Researcher: The feature that stands out on this target is a lysine, exposed on a helix and within reach of a binder's acidic side chains. The target is a UPF0033 domain-containing protein from Candidatus Bathyarchaeota archaeon, and the binder is a nanobody. Both sequences are numbered straight along the chain, with no antibody numbering scheme.
Target sequence: MSIKFEKIGEGHFLLEILGYTCPYPTLYTVKTLSKLSSGDLLEVVTDSRPSCETIPQTVEKKGYKVLGVTQIGKALWKMTIKI
Starting nanobody: QVQLVESGGGLVQAGDSLRLSCAASGRTSSIVDMAWFRQAPGKEREFVAAIELIFDITYYADSVRGRFTISKDNAKNTVNLRMNSLKSEDTAIYYCAAARKPLLDDDITESQFNYWGQGTQVTVSS

Structure prediction before any mutation:
Amino acid sequence: MSIKFEKIGEGHFLLEILGYTCPYPTLYTVKTLSKLSSGDLLEVVTDSRPSCETIPQTVEKKGYKVLGVTQIGKALWKMTIKI
Amino acid sequence: QVQLVESGGGLVQAGDSLRLSCAASGRTSSIVDMAWFRQAPGKEREFVAAIELIFDITYYADSVRGRFTISKDNAKNTVNLRMNSLKSEDTAIYYCAAARKPLLDDDITESQFNYWGQGTQVTVSS
């Protein structure tokens, strides 16, 4: 289990959530989004397949835009979210 | 397994300041949040302060807000509690605690914490 948060460019952040089950990847993504500014991009990387559905649904209900969901490895997904 | 060791307790006078430290060792990558609790004689253990290790967000019990400050030292896997304006009612054994799962709100309870230290005594005389 690990959570990593880092700035990867101006207004561009990475949140990596590995080894956690529902609902933690979704909840921690929402918490992270609340710390960021309008116009920022957040990339979320997780190994939780259910979170590939719940994160986009939850963050879009909260008014954020999901720009894409991409599988980047076996059991590894990246989601890009616009604040 | 994570081991937590508190230090910095002692006997002080009302109005004094004191700094407690909690050093974490072992599988420290498995912990995401740390806290201080305290137990006064004849009372249940109560929440004092917590810090999220990733975002540095702090939480305080109402009884200590404005007097106590929780902070972390990234280089040493340590969490500190600076206690200012100490009162006799702050007398207690202070325990360091660590959680494997994120604290999701400010309603912080003992059951959220997986690892506990042995405690350090703080005694405030009037």
Which residues meet in the starting model?

Modeller: The lysine is the target's Lys31. On the same helix sit Tyr24, Leu27, Tyr28, Thr32 and Lys35; strand residues Ile3 and Phe5 add an oily patch, and Met1 and Tyr20 lie in loops. The binder's CDR2 brings Glu52, which forms a salt bridge with Lys31, along with Ile54, Phe55 and Ile57. Its CDR3 brings Arg100, Lys101, Pro102, Leu103 and Leu104, while Val32 in CDR1 rests on Ile3. All of this is modelled: the structures and the binding effects we discuss are computed, and none has been measured at the bench.

Researcher: Start in CDR2 with I54H. Claim: this variant and the starting design, our first incumbent, bind the target about equally. True or false?

Modeller: In the incumbent, the binder's Ile54 nestles among the target's Ile3, Phe5 and Tyr28. The claim is false; the variant is predicted to bind worse. The model gives no reliable placement for His54, so there are no new contacts to read. A likely reason is that histidine is more polar than isoleucine and suits an oily pocket less well. The incumbent stays.

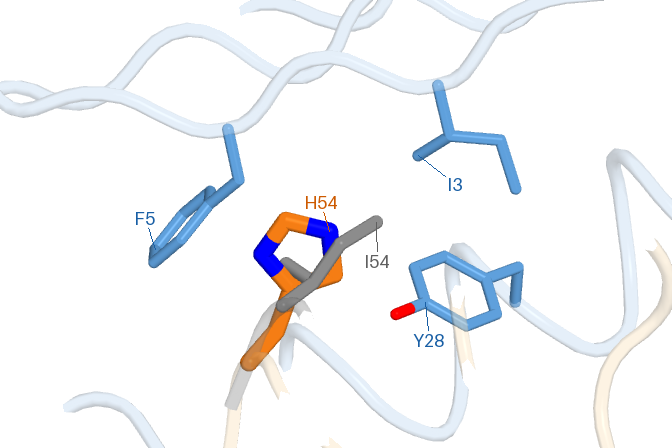
Close-up of I54H, with the old isoleucine in gray, the new histidine in orange and the target's Ile3, Phe5 and Tyr28 in blue. Dashes in these pictures mark polar contacts in a single prediction; some don't hold up in repeat predictions, and the text doesn't count them.

Researcher: Next, Y59E, also in CDR2. Does it make the binder stickier to the target?

Modeller: Tyr59 sits at the edge of the interface, with only a marginal contact to the target's Lys31. The answer is no: the variant is expected to be less sticky. Glu59 has no dependable modelled position. An acid near a lysine looks attractive on paper, but nothing here shows the pair forming, and the contacts don't explain the loss. The incumbent is unchanged.

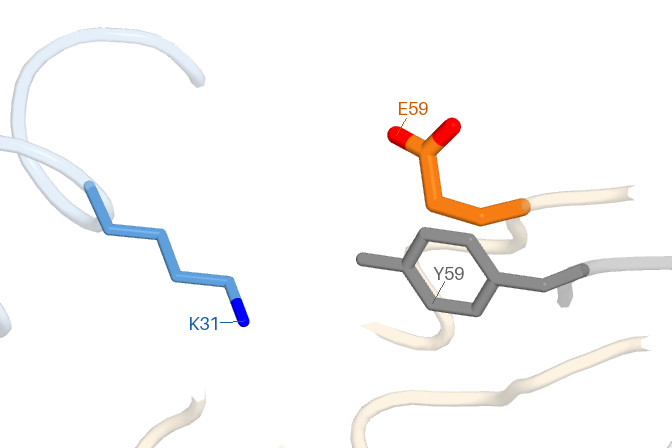
Close-up of Y59E beside the target's Lys31.

Researcher: Then the salt bridge itself: E52Q. In terms of binding, is this variant an improvement or a regression over the incumbent?

Modeller: Glu52 is the CDR2 residue paired with the target's Lys31. The replacement is a predicted regression. Gln52 is not placed with confidence, so whether it still reaches Lys31 is unknown. Glutamine is close to glutamate in size but carries no charge, so the probable cost is the lost attraction to the lysine. We keep the incumbent.

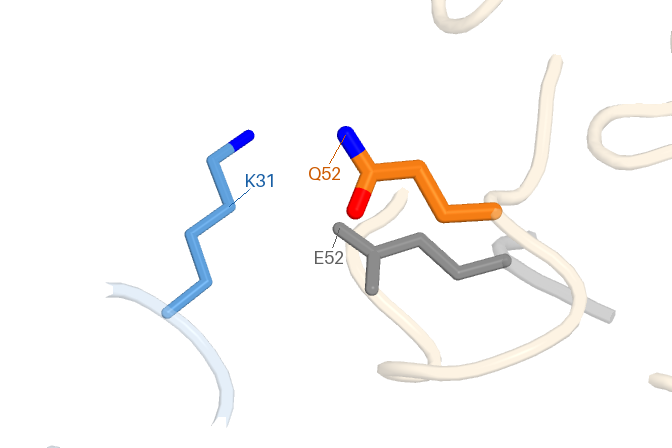
Close-up of E52Q, with the target's Lys31.

Researcher: Over to CDR3, with L104W. Harmful or helpful?

Modeller: Leu104 lies against the target's Tyr24 and Leu27. The replacement is harmful, apparently, by the model's reckoning. Trp104 gets no trustworthy pose. Tryptophan is much larger than leucine, so it may simply not fit the space leucine fills. The incumbent carries on.

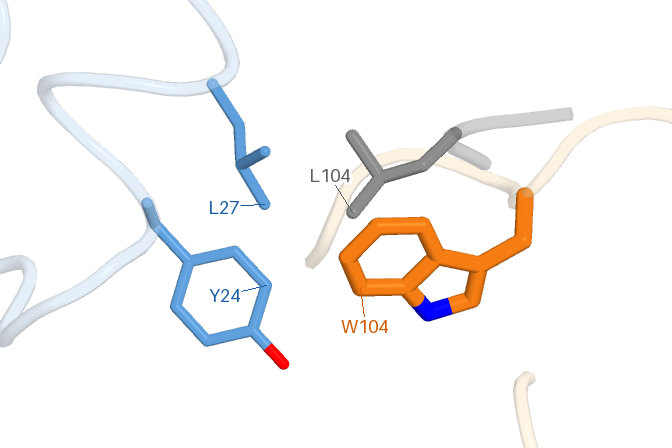
Close-up of L104W, with the target's Tyr24 and Leu27.

Researcher: Now two CDR2 replacements together, E52P + I54V. How does the pair alter the interaction between binder and target?

Modeller: Glu52 holds its salt bridge with the target's Lys31, and Ile54 covers Ile3, Phe5 and Tyr28. The interaction is predicted to be diminished. Neither Pro52 nor Val54 is confidently positioned. Proline can't supply the negative charge that Lys31 meets in the incumbent, which may account for part of the loss. Valine is only a little smaller than isoleucine, but the two changes came together, so the blame can't be divided. The incumbent remains.

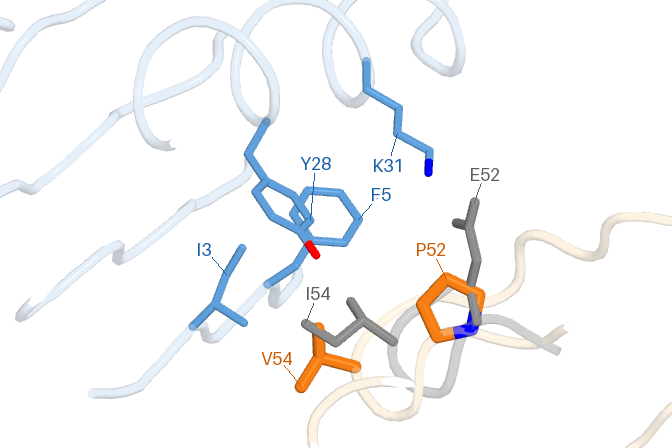
Close-up of E52P + I54V, with the target's Ile3, Phe5, Tyr28 and Lys31.

Researcher: L103I is a subtle one, since both side chains are oily and equal in size. Which direction does binding move?

Modeller: Leu103, in CDR3, meets the target through its backbone, which hydrogen-bonds to Lys31. Binding is predicted to go nowhere; it stays flat. Ile103 makes the same backbone hydrogen bond. That fits the result: if the side chain isn't what touches the target, swapping its shape should matter little. With no gain, the incumbent is kept.

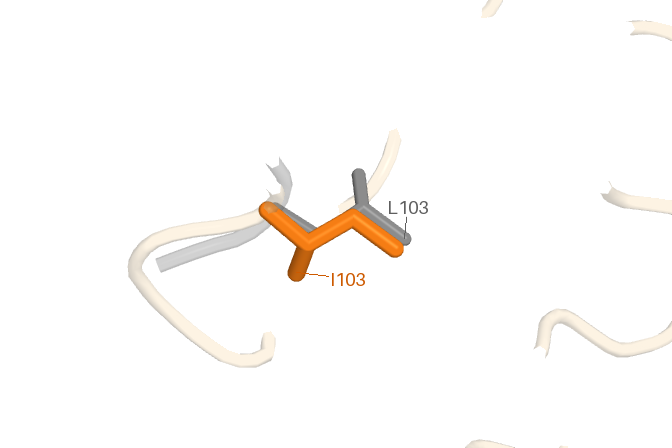
Close-up of L103I, where no target residue is close enough to be drawn.

Researcher: Another pair, I54R + L104F. Claim: this variant and the incumbent bind the target about equally. True or false?

Modeller: Ile54 occupies the patch made by the target's Ile3, Phe5 and Tyr28, and Leu104 touches Tyr24 and Leu27. False; the variant is predicted to bind worse. Neither Arg54 nor Phe104 has a pose worth interpreting. Arginine brings a positive charge where isoleucine was buried in oily surroundings, a plausible source of trouble, though Phe104 may contribute too. The incumbent holds.

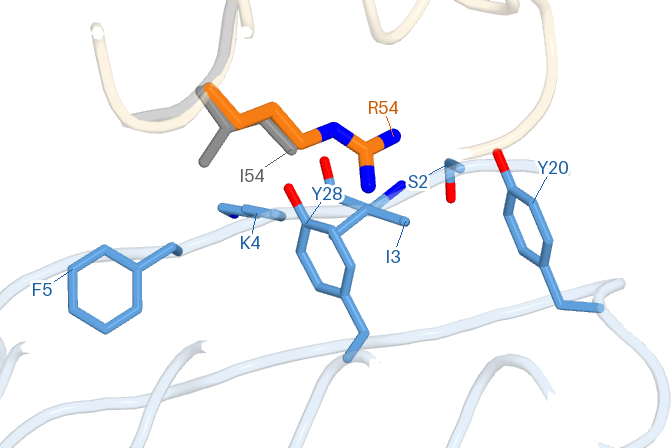
Close-up of I54R, laid onto the earlier design's pose, with the target's Ser2, Ile3, Lys4, Phe5, Tyr20 and Tyr28.

Researcher: Back to CDR2 for I57D. Does it make the binder stickier?

Modeller: Ile57 rests against the target's Lys35, an oily side chain beside a charged one. Yes, the variant is predicted to be stickier, and by a large margin. Asp57 forms salt bridges with both Lys31 and Lys35. The likely reason is charge: a negative side chain now faces two positive ones. This variant becomes the incumbent.

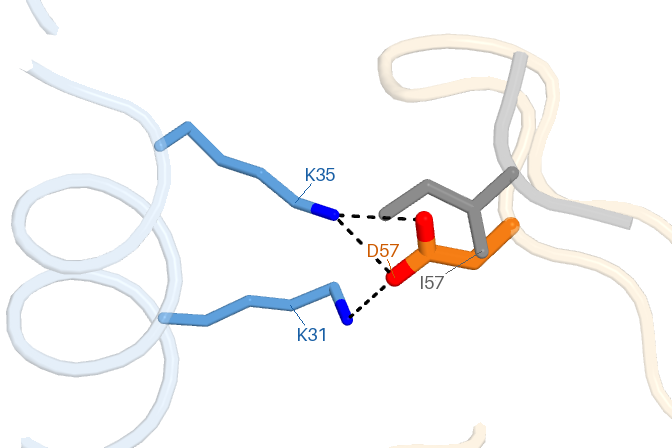
Close-up of I57D, with the target's Lys31 and Lys35.

Researcher: So Asp57 is carried forward. On that background, take K101F in CDR3. Improvement or regression over the incumbent?

Modeller: Lys101 lies along the target's Tyr24. The prediction is neither; the variant performs on par. Phe101 still meets Tyr24 and adds Met1 and Tyr20. An aromatic side chain suits those neighbours, yet the wider contact brings no computed gain, a reminder that counting neighbours is not the same as predicting affinity. The incumbent stays as it is, with Lys101.

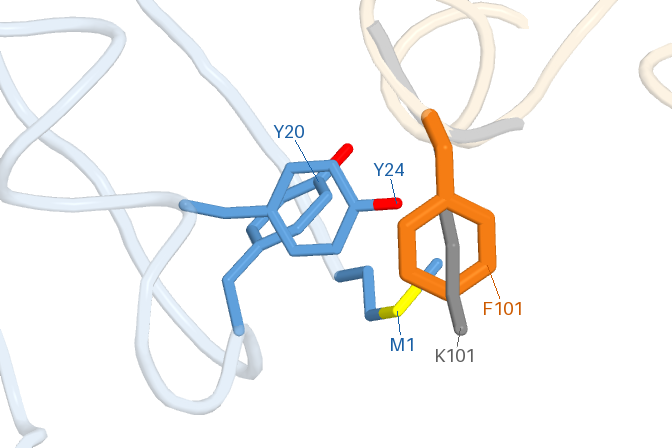
Close-up of K101F, with the target's Met1, Tyr20 and Tyr24.

Researcher: Now K101F again, joined by a CDR2 replacement: D56G + K101F. Harmful or helpful?

Modeller: Asp56 has no steady contact with the target, and Lys101 again lies along Tyr24. The pair is helpful, apparently, with a plain predicted gain. Phe101 reaches Met1, Tyr20 and Tyr24 just as it does alone, Gly56 has no steady contact either, and the binder's Phe55 loses its touch on Lys31. Because K101F alone is level, D56G seems to matter, either by itself or in combination. D56G is not tested alone, and the contacts don't show how it would help. Both replacements enter the incumbent.

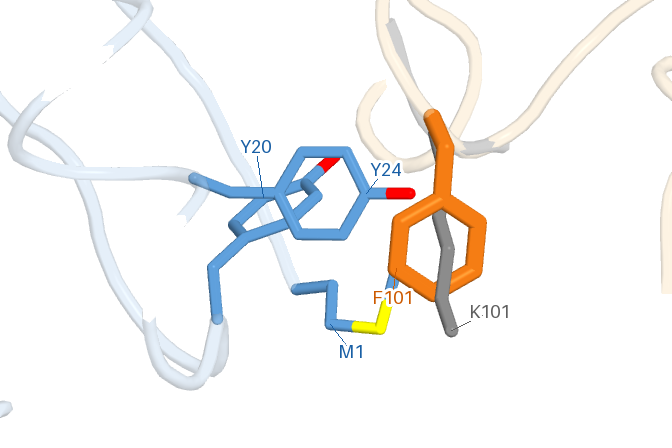
Close-up of K101F from the D56G + K101F variant, with the target's Met1, Tyr20 and Tyr24.

Researcher: With Gly56 and Phe101 in place, consider V32K + F55P. How does this alter the interaction?

Modeller: Val32, in CDR1, sits on the target's Ile3. Phe55, in CDR2, spans Phe5, Tyr28, Thr32 and Lys35. The interaction is predicted to be greatly diminished. Lys32 and Pro55 both lack a confident placement. One candidate reason is that proline has no aromatic ring to cover the area phenylalanine covers; another is the charge that lysine brings to an oily contact. The pair doesn't separate them. The incumbent is retained.

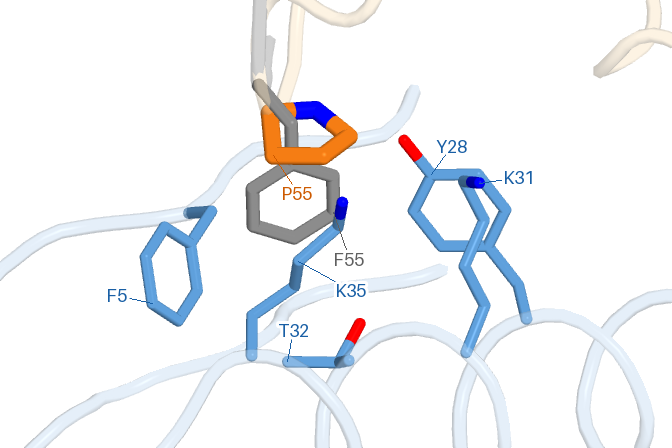
Close-up of F55P, laid onto the earlier design's pose, with the target's Phe5, Tyr28, Lys31, Thr32 and Lys35.

Researcher: A gentler change at 55, paired with one in CDR3: F55Y + P102Y. Which direction does binding move?

Modeller: Phe55 has the four neighbours just listed, and Pro102 touches the target's Ile3, Tyr24 and Tyr28. Downward, and the predicted drop is large. Tyr55 keeps Phe5, Thr32 and Lys35, gains Lys31 and hydrogen-bonds to Thr32. Tyr102 meets Tyr28 and Lys31 with hydrogen bonds to both, the one to Tyr28 through its backbone, but no longer touches Ile3 or Tyr24. Elsewhere Glu52 gains a salt bridge with Lys35, while Asp57 loses its bridge to Lys31, Ile54 leaves Tyr28 and Phe101 leaves Met1. The lost salt bridge and oily contacts may outweigh the new bonds, but this pair can't say which replacement is responsible. The incumbent stands.

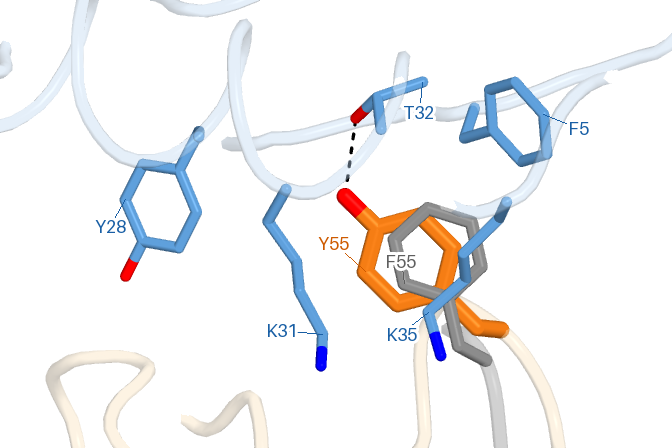
Close-up of F55Y from the F55Y + P102Y variant, with the target's Phe5, Tyr28, Lys31, Thr32 and Lys35.

Researcher: Position 55 alone, then: F55T. Claim: the variant and the incumbent bind about equally. True or false?

Modeller: Phe55 is still the residue over the target's Phe5, Tyr28, Thr32 and Lys35. False; the variant is predicted to bind far worse. Thr55 has no reliable pose. Threonine is smaller, more polar and not aromatic, so it probably can't fill phenylalanine's place. The incumbent is untouched.

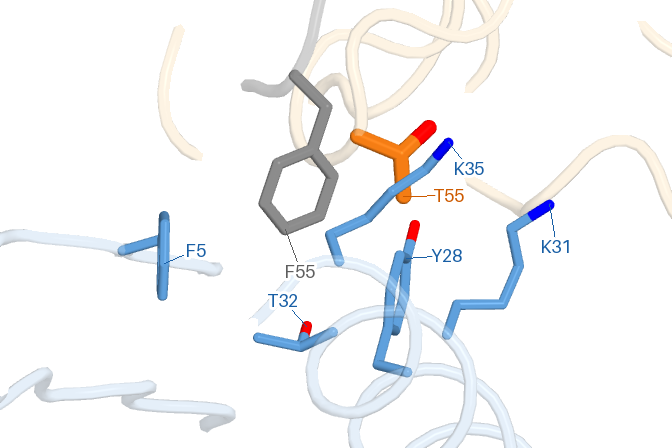
Close-up of F55T, with the target's Phe5, Tyr28, Lys31, Thr32 and Lys35.

Researcher: And F55Y without its partner, which keeps the ring and adds a hydroxyl. Does it make the binder stickier?

Modeller: The starting point is the same Phe55, with the same four target neighbours. No, it is predicted to be much less sticky. Tyr55 retains all four, adds Lys31 and hydrogen-bonds to Thr32, so the contacts don't explain the loss. The hydroxyl may cost more in an oily setting than its bond returns, but that is a guess. It does show that F55Y is enough for a large predicted loss without P102Y. The incumbent keeps Phe55.

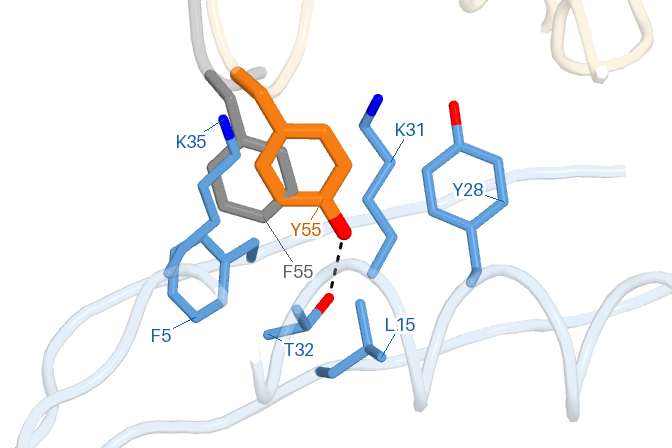
Close-up of F55Y alone, with the target's Phe5, Leu15, Tyr28, Lys31, Thr32 and Lys35.

Researcher: What about D57I, which restores the starting residue at 57? Improvement or regression over the incumbent?

Modeller: Asp57 bridges the target's Lys31 and Lys35. It is a predicted regression, and a large one. Ile57 touches only Lys35, and although Phe55 regains contact with Lys31, that doesn't make up the difference. The loss mirrors the earlier gain from I57D, and the missing negative charge is the likely cause both times. Asp57 stays in the incumbent.

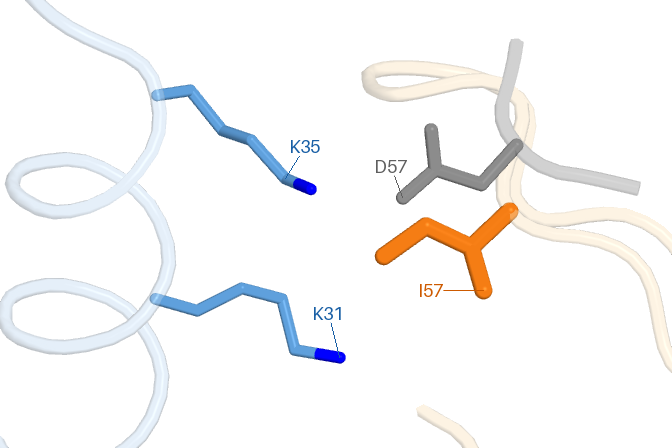
Close-up of D57I, with the target's Lys31 and Lys35.

Researcher: D57S keeps some polarity at that position. Harmful or helpful?

Modeller: Asp57 again starts with its two salt bridges, to Lys31 and Lys35. Harmful, apparently, in a plain predicted loss. Ser57 hydrogen-bonds to Lys35, and Leu103's backbone picks up a hydrogen bond to Lys31. Serine is polar but uncharged, so it probably can't replace the attraction that aspartate offers two lysines. No change to the incumbent.

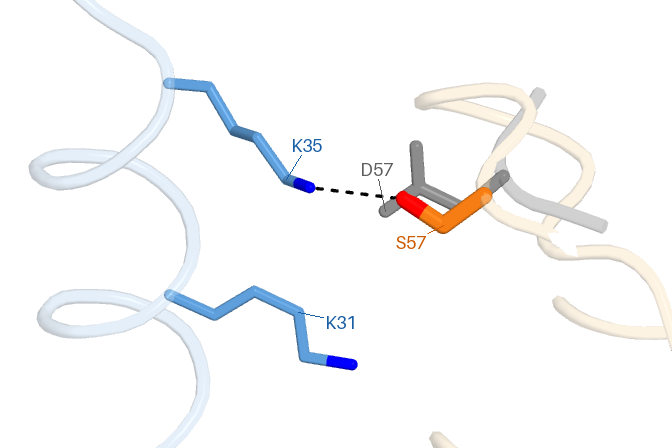
Close-up of D57S, with the target's Lys31 and Lys35.

Researcher: Consider D105S in CDR3. How does it alter the interaction?

Modeller: Asp105 makes no steady contact with the target. The interaction is predicted to be enhanced, plainly though not hugely. Ser105 makes no steady contact either, so the interface offers no explanation, and any story about the lost charge would be speculation. The variant becomes the incumbent.

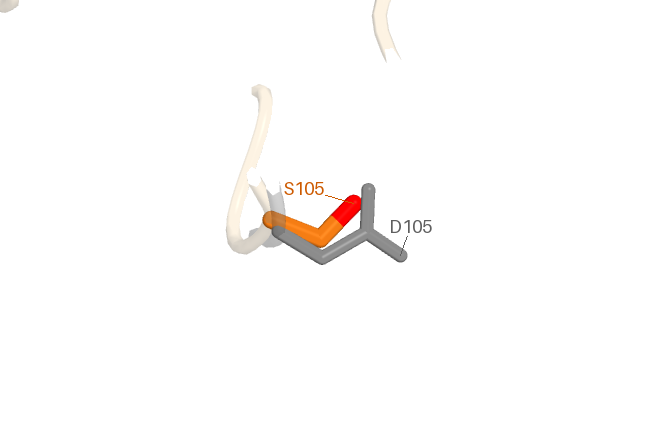
Close-up of D105S, where no target residue is close enough to be drawn.

Researcher: Which design stands as the overall best, and what does it carry?

Modeller: That D105S variant, which combines I57D, D56G, K101F and D105S. It is predicted to bind far better than the starting design, though its modelled interface earns only moderate confidence.
Final nanobody: QVQLVESGGGLVQAGDSLRLSCAASGRTSSIVDMAWFRQAPGKEREFVAAIELIFGDTYYADSVRGRFTISKDNAKNTVNLRMNSLKSEDTAIYYCAAARFPLLSDDITESQFNYWGQGTQVTVSS

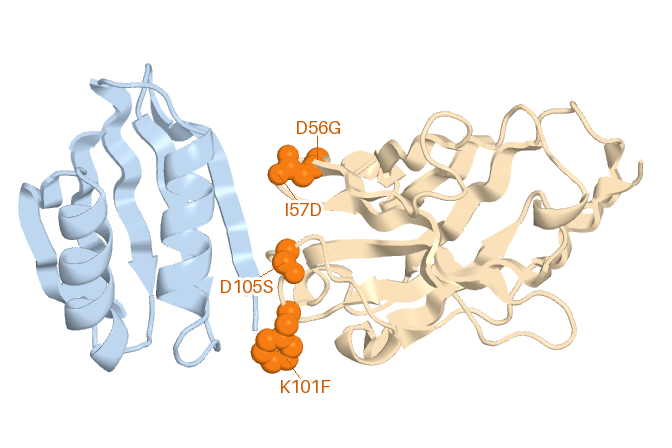
The whole final complex, with the target in pale blue, the binder in pale orange and the side chains that differ from the start as orange spheres.

Researcher: What does this target want from a binder?

Modeller: The predictions favor negative charge facing the two helix lysines. Position 57 gives the clearest case: aspartate, bridging Lys31 and Lys35, outranks both isoleucine and serine. At 52, glutamate facing Lys31 is favored over uncharged glutamine. But an acid isn't welcome everywhere nearby, as Y59E shows.

Beside the lysines, the predictions favor an oily surface. Position 55 wants phenylalanine: threonine and even tyrosine are far worse on their own. Position 54 favors isoleucine over histidine, against Ile3, Phe5 and Tyr28; arginine and valine also fare badly there, but only in pairs. Position 104 favors leucine over bulky tryptophan. Val32 and Pro102 are best left alone for now, since their replacements are tried only alongside changes at 55.

Phenylalanine at 101 suits Met1, Tyr20 and Tyr24 but earns nothing alone; its gain comes with D56G. At 103 the backbone does the work, so leucine and isoleucine are interchangeable. Finally, D105S suggests that positions off the interface deserve testing too, even when the contacts can't say why.